Q: The target is a MaoC-like domain-containing protein from Bacillaceae: MFNLIQWTIKQEDIESYAHASGDHNPIHTDAEYAIKAGLPGCIAHGMLVMALGSRAIDEWCAEPLTSYDARFQAMTYPDEPLAIKGSWINEEAGKGSVIIENEAGEVKMKGIFTVKR

The starting nanobody, numbered sequentially like the target, is: QVQLVESGGGMVQPGGSLRLSCAASGFTISDYDMAWVRRAPGKGPEWVSTIKRIGGSRYYADSVKGRFTISRDNAKNTLYLQMNSLKPEDTALYYCARLTITYTGGVMSATIYWGQGTQVTVSS

Here is the predicted structure of the unmutated complex.
């Protein structure tokens, strides 16, 4: 297991990502729209959540990422504290896993990565 | 094998300019959405700019709009970020990224390829 990394996404991070990516889906940026769509408020983009995982991998591994794939299992909210956990699947091959959870243990994302060997 | 190699970072005074390059191999950059992402020490990733594969539309964070320009050179398979009027708050490690998002059976999946980044430091 790699050292645990903790992070919290803020609404301003979500707004910045929307502008920089062109993904203006209002479930991310318009709380009233998100509530009408059945959400408790705005949600983070999956790609932004995935980027936190890649940042953690960069802290854990000296070697550059060669691939990184993720599946998203639950919505991530602004101001929701996250724990980023990782371990090797096959250390000799440079293959590892990364999981992002909230404090209650709800999995937001499961990722598989490979670093250069 | 997909590889992205960033270069062109360095130390520059406020108001200065830098041009970042991202040399891509193992794929054709025009086939993918490509992005620049930066991270300052102790901060999470901040998306700076994206160029879309379809239509070539370009997007910028409000903090860099009007100062930064994303572009690509398909002949050299290289992505660029021209950074003008640099400010101390632009100090960060800058990453080039290749992005894919897919939906299969209602499940969202994503793939990102990154380089190691190139450091930009804006200070006197």
């Amino acid at each position: 297991m790699f050292n645990l990394i903790q992070w919290t996404i803020k609404q301003e991070d979500i707004e910045s990502y929307a502008h920089a990516s062109g993904d203006h889906n209002p479930i991310h940026t318009d709380a009233e729209y998100a509530i009408k769509a059945g959400l408790p408020g705005c949600i983070a983009h999956g790609m932004l959540v995935m980027a936190l995982g890649s940042r953690a991998i960069d802290e854990w591994c000296a070697e550059p990422l060669t691939s990184y794939d993720a599946r998203f299992q639950a919505m991530t909210y602004p101001d929701e504290p996250l724990a980023i956990k990782g371990s090797w699947i096959n250390e000799e091959a440079g293959k590892g896993s990364v999981i992002i959870e909230n404090e209650a243990g709800e999995v937001k994302m499961k990722g598989i990565f490979t670093v250069k060997r | 094998q997909v590889q992205l190699v960033e270069s062109g970072g360095g130390m520059v005074q406020p108001g200065g300019s830098l041009r970042l390059s991202c040399a891509a191999s193992g794929f054709t950059i025009s086939d993918y959405d490509m992005a620049w992402v930066r991270r300052a020490p102790g901060k999470g990733p901040e998306w700076v700019s994206t160029i879309k594969r379809i239509g070539g539309s370009r997007y910028y964070a409000d903090s860099v709009k009007g100062r930064f320009t994303i572009s690509r050179d398909n002949a050299k398979n290289t992505l660029y970020l021209q950074m003008n009027s640099l400010k101390p708050e632009d100090t960060a490690l800058y990453y080039c990224a290749r992005l894919t998002i897919t939906y299969t059976g209602g499940v969202m999946s994503a793939t990102i390829y990154w380089g190691q980044g190139t450091q930009v430091t804006v200070s006197s």

A: Every structure and binding outcome here is a prediction drawn from a modelled interface, not a measurement.

Q: One mutant combines Y59A in the binder's CDR2 with S109N and A110R in CDR3. Y59 rests on target S21 and G22, and S109 grazes target A70, R71 and F72. A110 sits against target M47, M50 and F72, with a backbone hydrogen bond to A70. Suppose I claim this mutant binds better. Agree or disagree?

A: Disagree; it is predicted to bind worse, and no reliable pose emerges. Arginine may be too large and polar for the greasy surroundings of A110, but the blame cannot be divided among three replacements. The starting design remains the incumbent.

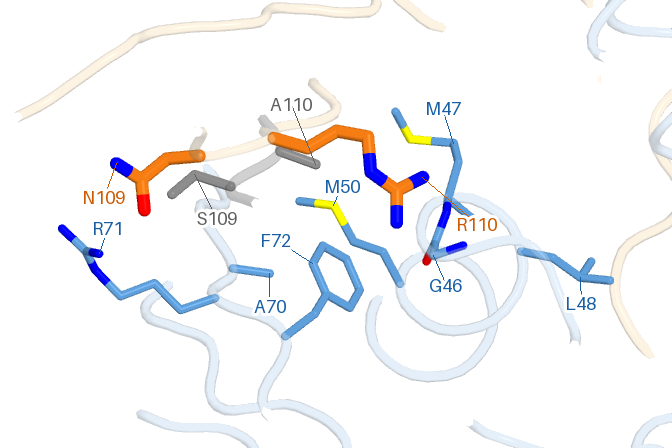
A110R and S109N are laid onto the earlier pose near target M47, M50, R71 and F72, with old side chains gray, new ones orange and target residues blue. Here and below, any dashes link polar atoms that lie close in one sampled model; the description keeps to bonds found in a majority of the models.

Q: Which direction does binding move with A110V alone, in that spot against target M47, M50 and F72?

A: Downward, in the prediction, and the binder cannot be placed with confidence. Valine is hydrophobic and only modestly larger, which suggests that space is tight. A110 stays.

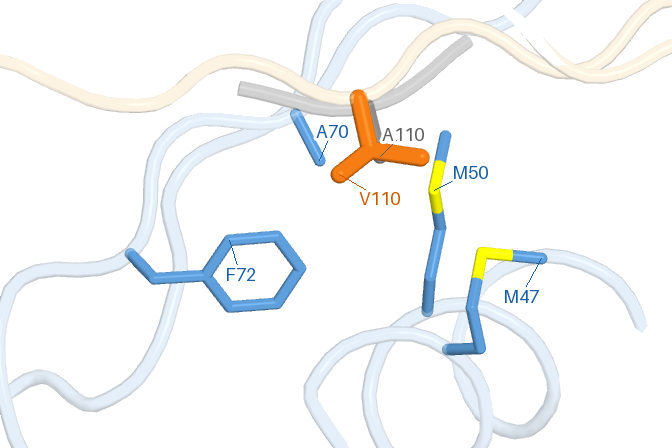
A110V is shown with target M47, M50, A70 and F72.

Q: In CDR3, V107 has no steady contact, M108 touches target G46 and F72 and pairs backbones with F72, and S109 only brushes target A70 to F72. Any binding benefit from V107I, M108E and S109Y together?

A: Yes, a predicted benefit, and this mutant becomes the incumbent. I107 grazes target R71 and F72, E108 keeps both interactions with F72 but leaves G46, and Y109 lies against R71. An aromatic ring suits arginine's flat, charged group, and glutamate may add electrostatic attraction, though no single replacement can be credited.

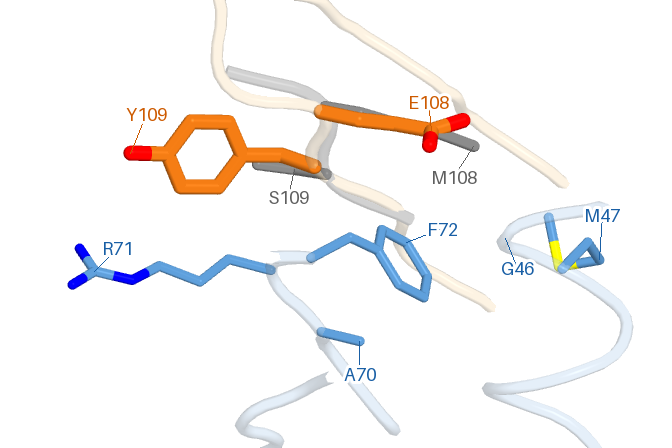
M108E and S109Y are shown with target G46, A70, R71 and F72.

Q: Binder Y113, at the end of CDR3, leans on target S67. If we introduce Y113F, should we expect improvement?

A: No, expect no meaningful change. F113 still meets S67, so the hydroxyl seems to add little here. The incumbent keeps Y113.

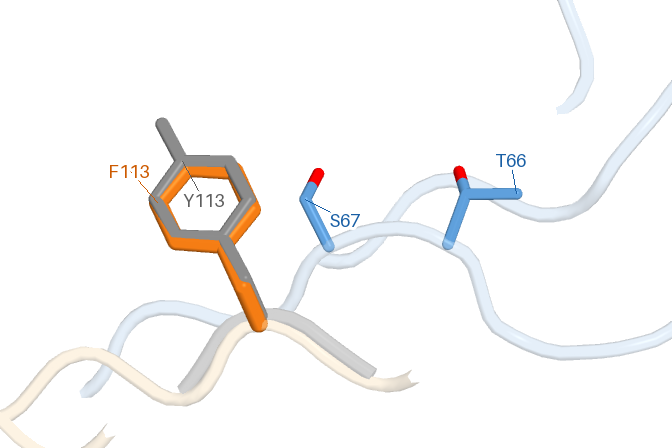
Y113F is shown beside target T66 and S67.

Q: Binder I107 lightly touches target R71 and F72. What's the verdict on reverting it with I107V?

A: Neutral, with predicted binding about the same, so I107 stays. V107 rests against R71. Since the extra carbon appears dispensable, the earlier gain probably comes from M108E, S109Y or both.

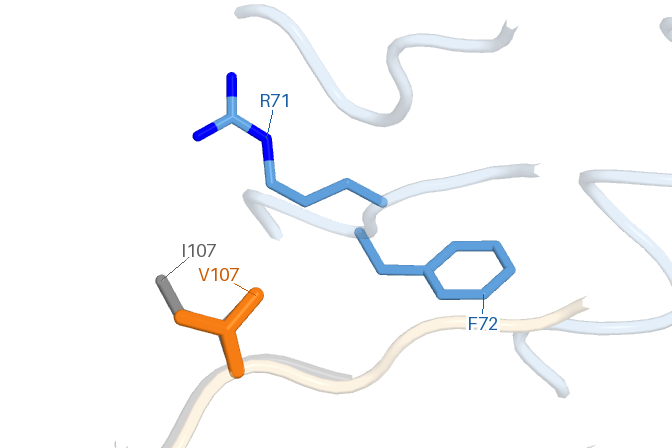
I107V is shown beside target R71 and F72.

Q: Y109D puts an acid where the binder's ring lies on target R71. My claim is that it beats the incumbent. Do you agree?

A: I disagree; it is predicted to bind far worse, with no dependable pose. A possible charge pair is apparently no substitute for the ring. Aspartate offers little packing surface, adds a negative charge beside binder E108, and is poorly suited to the extended backbone this stretch presumably needs.

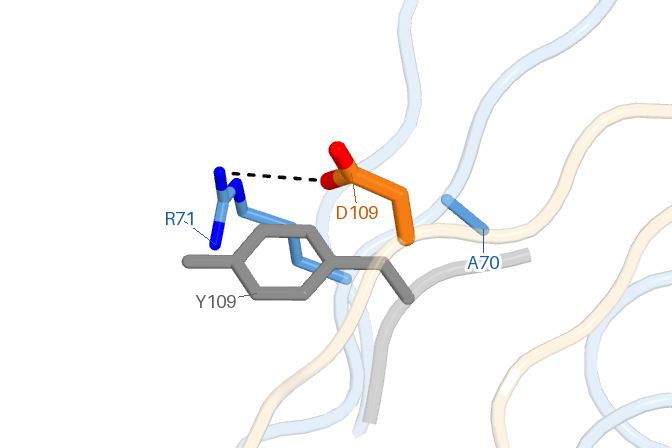
Y109D is shown with target A70 and R71.

Q: I112 in CDR3 nestles against target M47 and M50 while its backbone hydrogen-bonds to that of Y68. Which way does binding go with I112N?

A: Sharply downward, by prediction, and the pose becomes uncertain. The likely cost is placing a polar amide against two methionines, which offer little to replace its hydrogen bonds with water. I112 is retained.

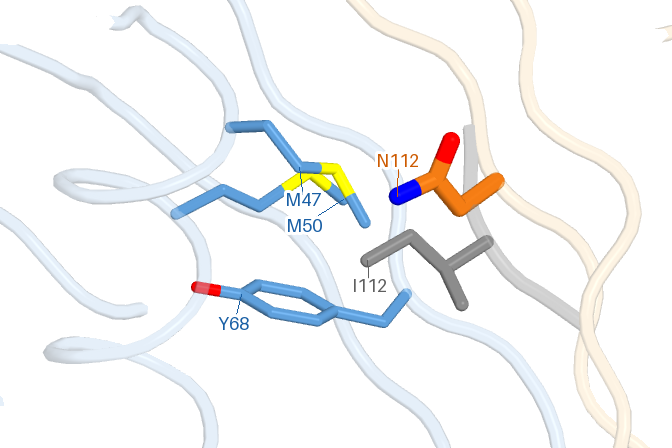
I112N is shown with target M47, M50 and Y68.

Q: Its neighbour T111 touches and hydrogen-bonds to D69, on a target strand. Is there any benefit from T111S?

A: Yes, computed binding improves, and S111 joins the incumbent. Serine keeps the hydrogen bond to D69 without the packing contact. The hydroxyl seems to be the useful part, while threonine's methyl may crowd the acid.

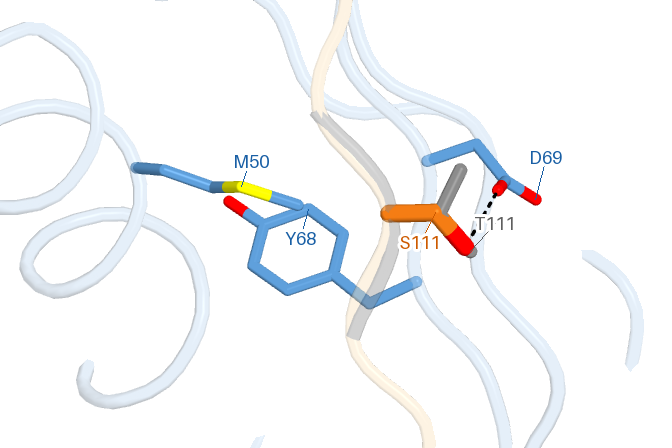
T111S is shown with target M50, Y68 and D69.

Q: Should we expect improvement from Y113H, where the binder's tyrosine rests on target S67?

A: No, expect about the same binding. H113 keeps the S67 contact, suggesting that a smaller, polar ring can do a similar job. The incumbent is unchanged.

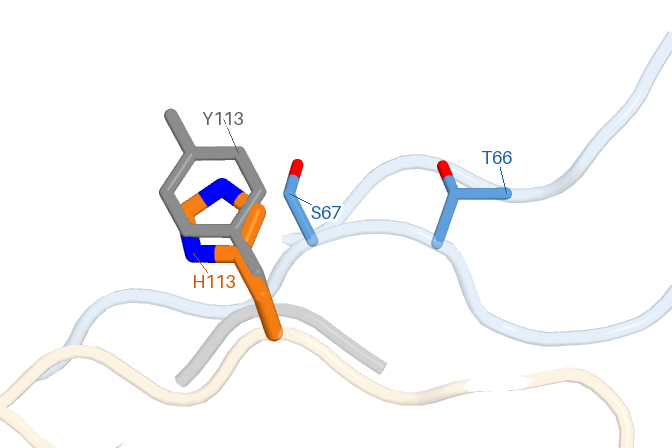
Y113H is shown beside target T66 and S67.

Q: What's the verdict on I112M, given that the binder's isoleucine contacts target M47 and M50 and pairs backbones with Y68?

A: Neutral in the model, so I112 stays. Methionine preserves those interactions and also presses against Y68, without evident gain. Set beside asparagine, this suggests that hydrophobic character matters more here than exact shape.

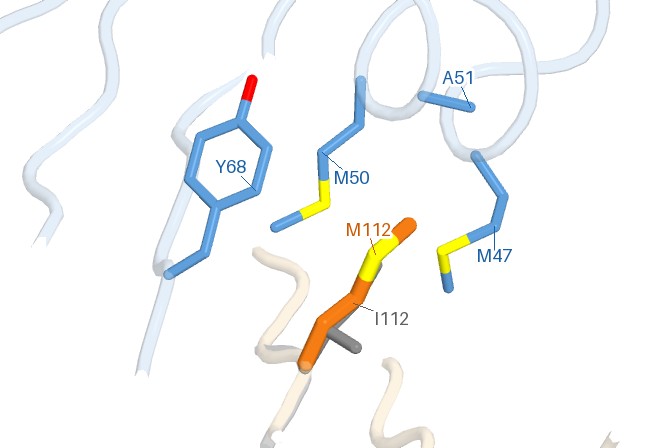
I112M is shown with target M47, M50, A51 and Y68.

Q: Take R53Y, I101V and Y109T together. R53 in CDR2 has no steady contact, I101 in CDR3 meets target M47, and Y109 covers target R71. Would you agree that this makes a better binder?

A: No, it is predicted to bind worse, and the incumbent stands. Y53 still has no steady partner, V101 only grazes M47, and T109 remains against R71. Two hydrogen bonds also disappear, from binder R39 to target S54 and from binder K52 to the backbone of target S21. Smaller side chains at 101 and 109 may loosen the fit, but their effects are not isolated.

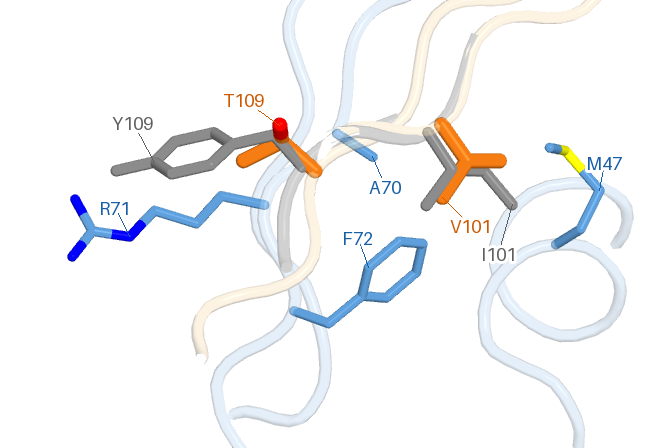
Y109T and I101V are shown with target M47, A70, R71 and F72.

Q: Binder Y113 still leans on target S67. Which direction does binding move with Y113F now that S111 is present?

A: Upward, in the prediction, making this mutant the incumbent. F113 reaches target T66 as well as S67, and two framework tryptophans gain contacts, W47 with target A20 and W114 with T66. Losing the hydroxyl may let the binder settle closer. The same replacement is neutral alongside T111, so the benefit may depend on its neighbour or partly reflect variation between predictions.

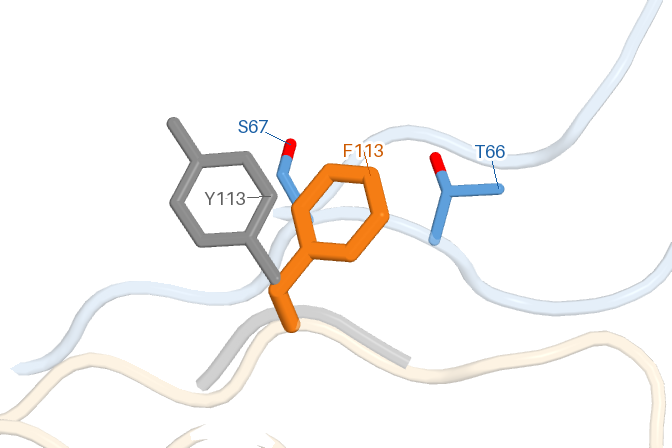
Y113F is shown with target T66 and S67.

Q: Y59 in CDR2 lies over target S21 and G22, where a helix gives way to a loop. Any binding benefit from Y59P?

A: None. It is a large predicted liability. P59 touches target A20, S21 and G22, and binder R39 gains contact with target D58. However, binder W47, T50 and W114 lose their packing against target A20, S21 and T66, respectively. Proline restricts the backbone and lacks an amide hydrogen, so it may distort this face of the nanobody.

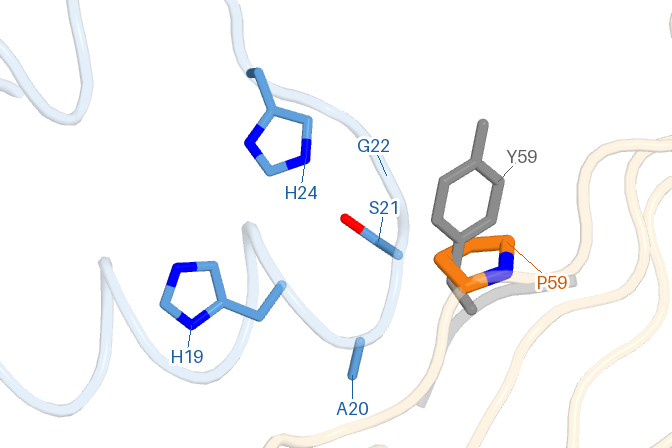
Y59P is shown with target H19, A20, S21, G22 and H24.

Q: In the incumbent, A110 touches target M50 and F72 and bonds to the backbone of A70. If we introduce A110F, should the binder improve?

A: No, expect a steep decline, with no trustworthy pose. As with valine, the likely problem is room: a bulky ring could push CDR3 away from the target strand it pairs with.

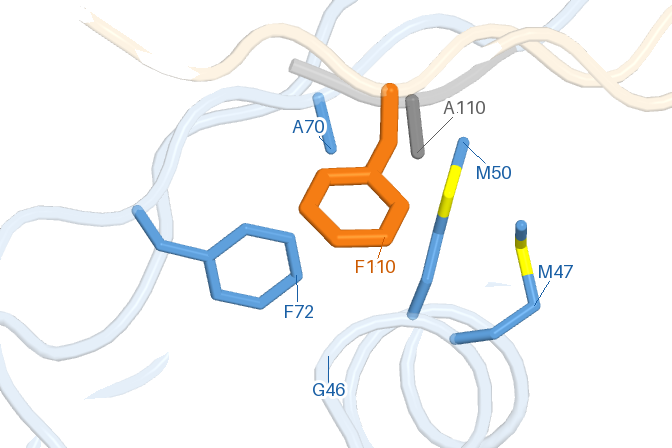
A110F is shown with target G46, M47, M50, A70 and F72.

Q: What's the verdict on Y59A alone, removing the binder's ring from target S21 and G22?

A: Unfavourable, with weaker predicted binding. A59 keeps S21 but loses G22, and binder W47 slips off target A20. The ring appears to supply useful coverage, and the milder loss than with proline fits an added backbone penalty for that residue. Y59 stays.

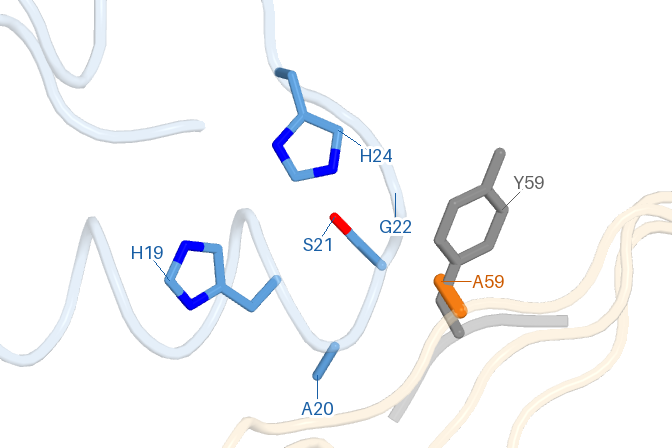
Y59A is shown near target A20, S21 and G22.

Q: L99 in CDR3 sits against M47, on a target helix. I claim that L99F binds better than the incumbent. Agree or disagree?

A: Disagree; modelled binding is worse, so L99 is kept. F99 still meets M47, but binder F113 and W114 both lose target T66. The larger ring may shift the loop enough to loosen its far end.

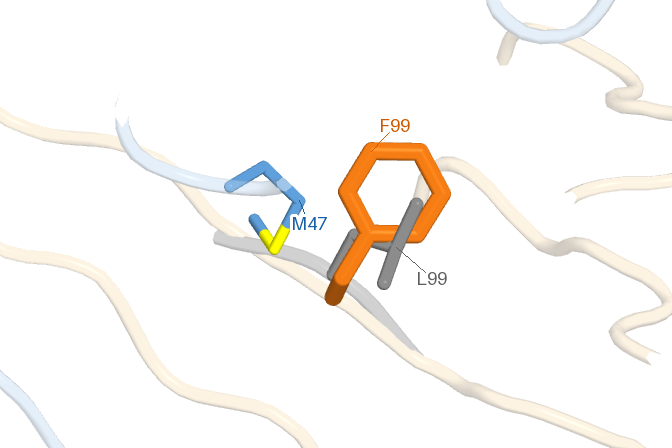
L99F is shown beside target M47.

Q: Binder Y109 contacts target R71, A110 meets target M50 and F72 and pairs with A70, and F113 covers target T66 and S67. Where does binding go with Y109V, A110L and F113Q?

A: Far downward, by prediction, and no convincing pose is found. Crowding by L110 would fit the other enlargements at that position, but two aromatic rings vanish too, so the cause is unresolved. The incumbent holds.

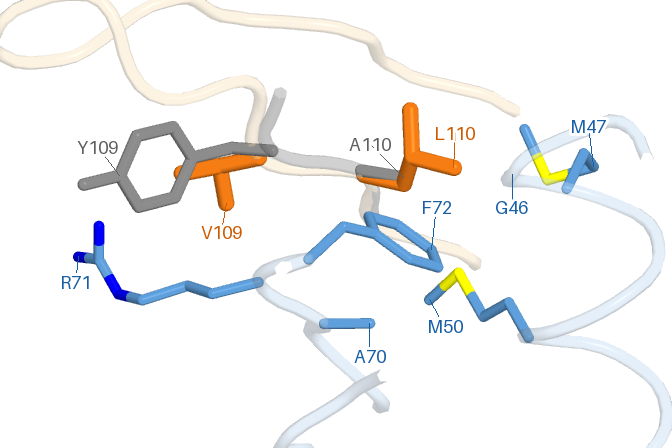
A110L and Y109V are shown with target M47, M50, A70, R71 and F72.

Q: Which design comes out best overall?

A: The one carrying V107I, M108E, S109Y, T111S and Y113F, which has a confidently modelled interface and is predicted to bind far better than the start: QVQLVESGGGMVQPGGSLRLSCAASGFTISDYDMAWVRRAPGKGPEWVSTIKRIGGSRYYADSVKGRFTISRDNAKNTLYLQMNSLKPEDTALYYCARLTITYTGGIEYASIFWGQGTQVTVSS

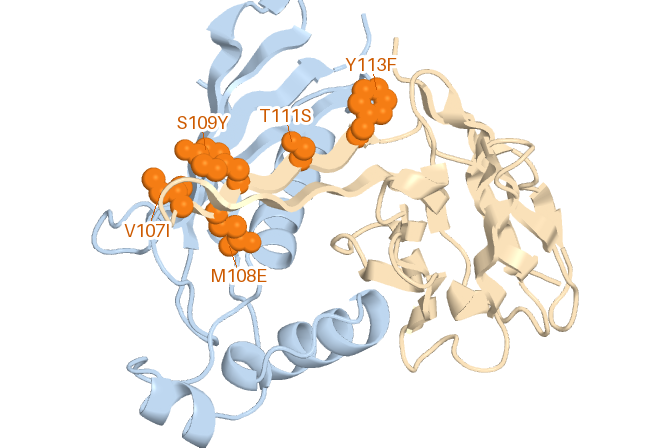
The whole final complex is shown with the target pale blue, the binder pale orange and the side chains that differ from the start as orange spheres.

Q: So what does this target want from a binder?

A: The predictions favor an extended CDR3 running along a target strand, with the backbones of binder 108, 110, 112 and framework W114 bonded to target F72, A70, Y68 and T66. Along it, they favor tiny alanine at 110, hydrophobic isoleucine or methionine at 112 against target M47 and M50, tyrosine at 109 on target R71, and serine at 111 bonding to target D69. Position 113 accepts several rings, with phenylalanine doing best alongside S111, while 107 takes valine or isoleucine.

Elsewhere, binder L99 and I101 cover target M47, and Y59 covers target S21 and G22. Other modelled contacts go untested: binder P45 and W47 lie against the target's helices, T50 and K52 bond to the backbone of target A20 and S21, D62 bonds to target H19, and R39 engages target S54 and D58.

The predictions argue against enlarging binder 110, and against asparagine at 112, aspartate at 109, phenylalanine at 99, and alanine or especially proline at 59.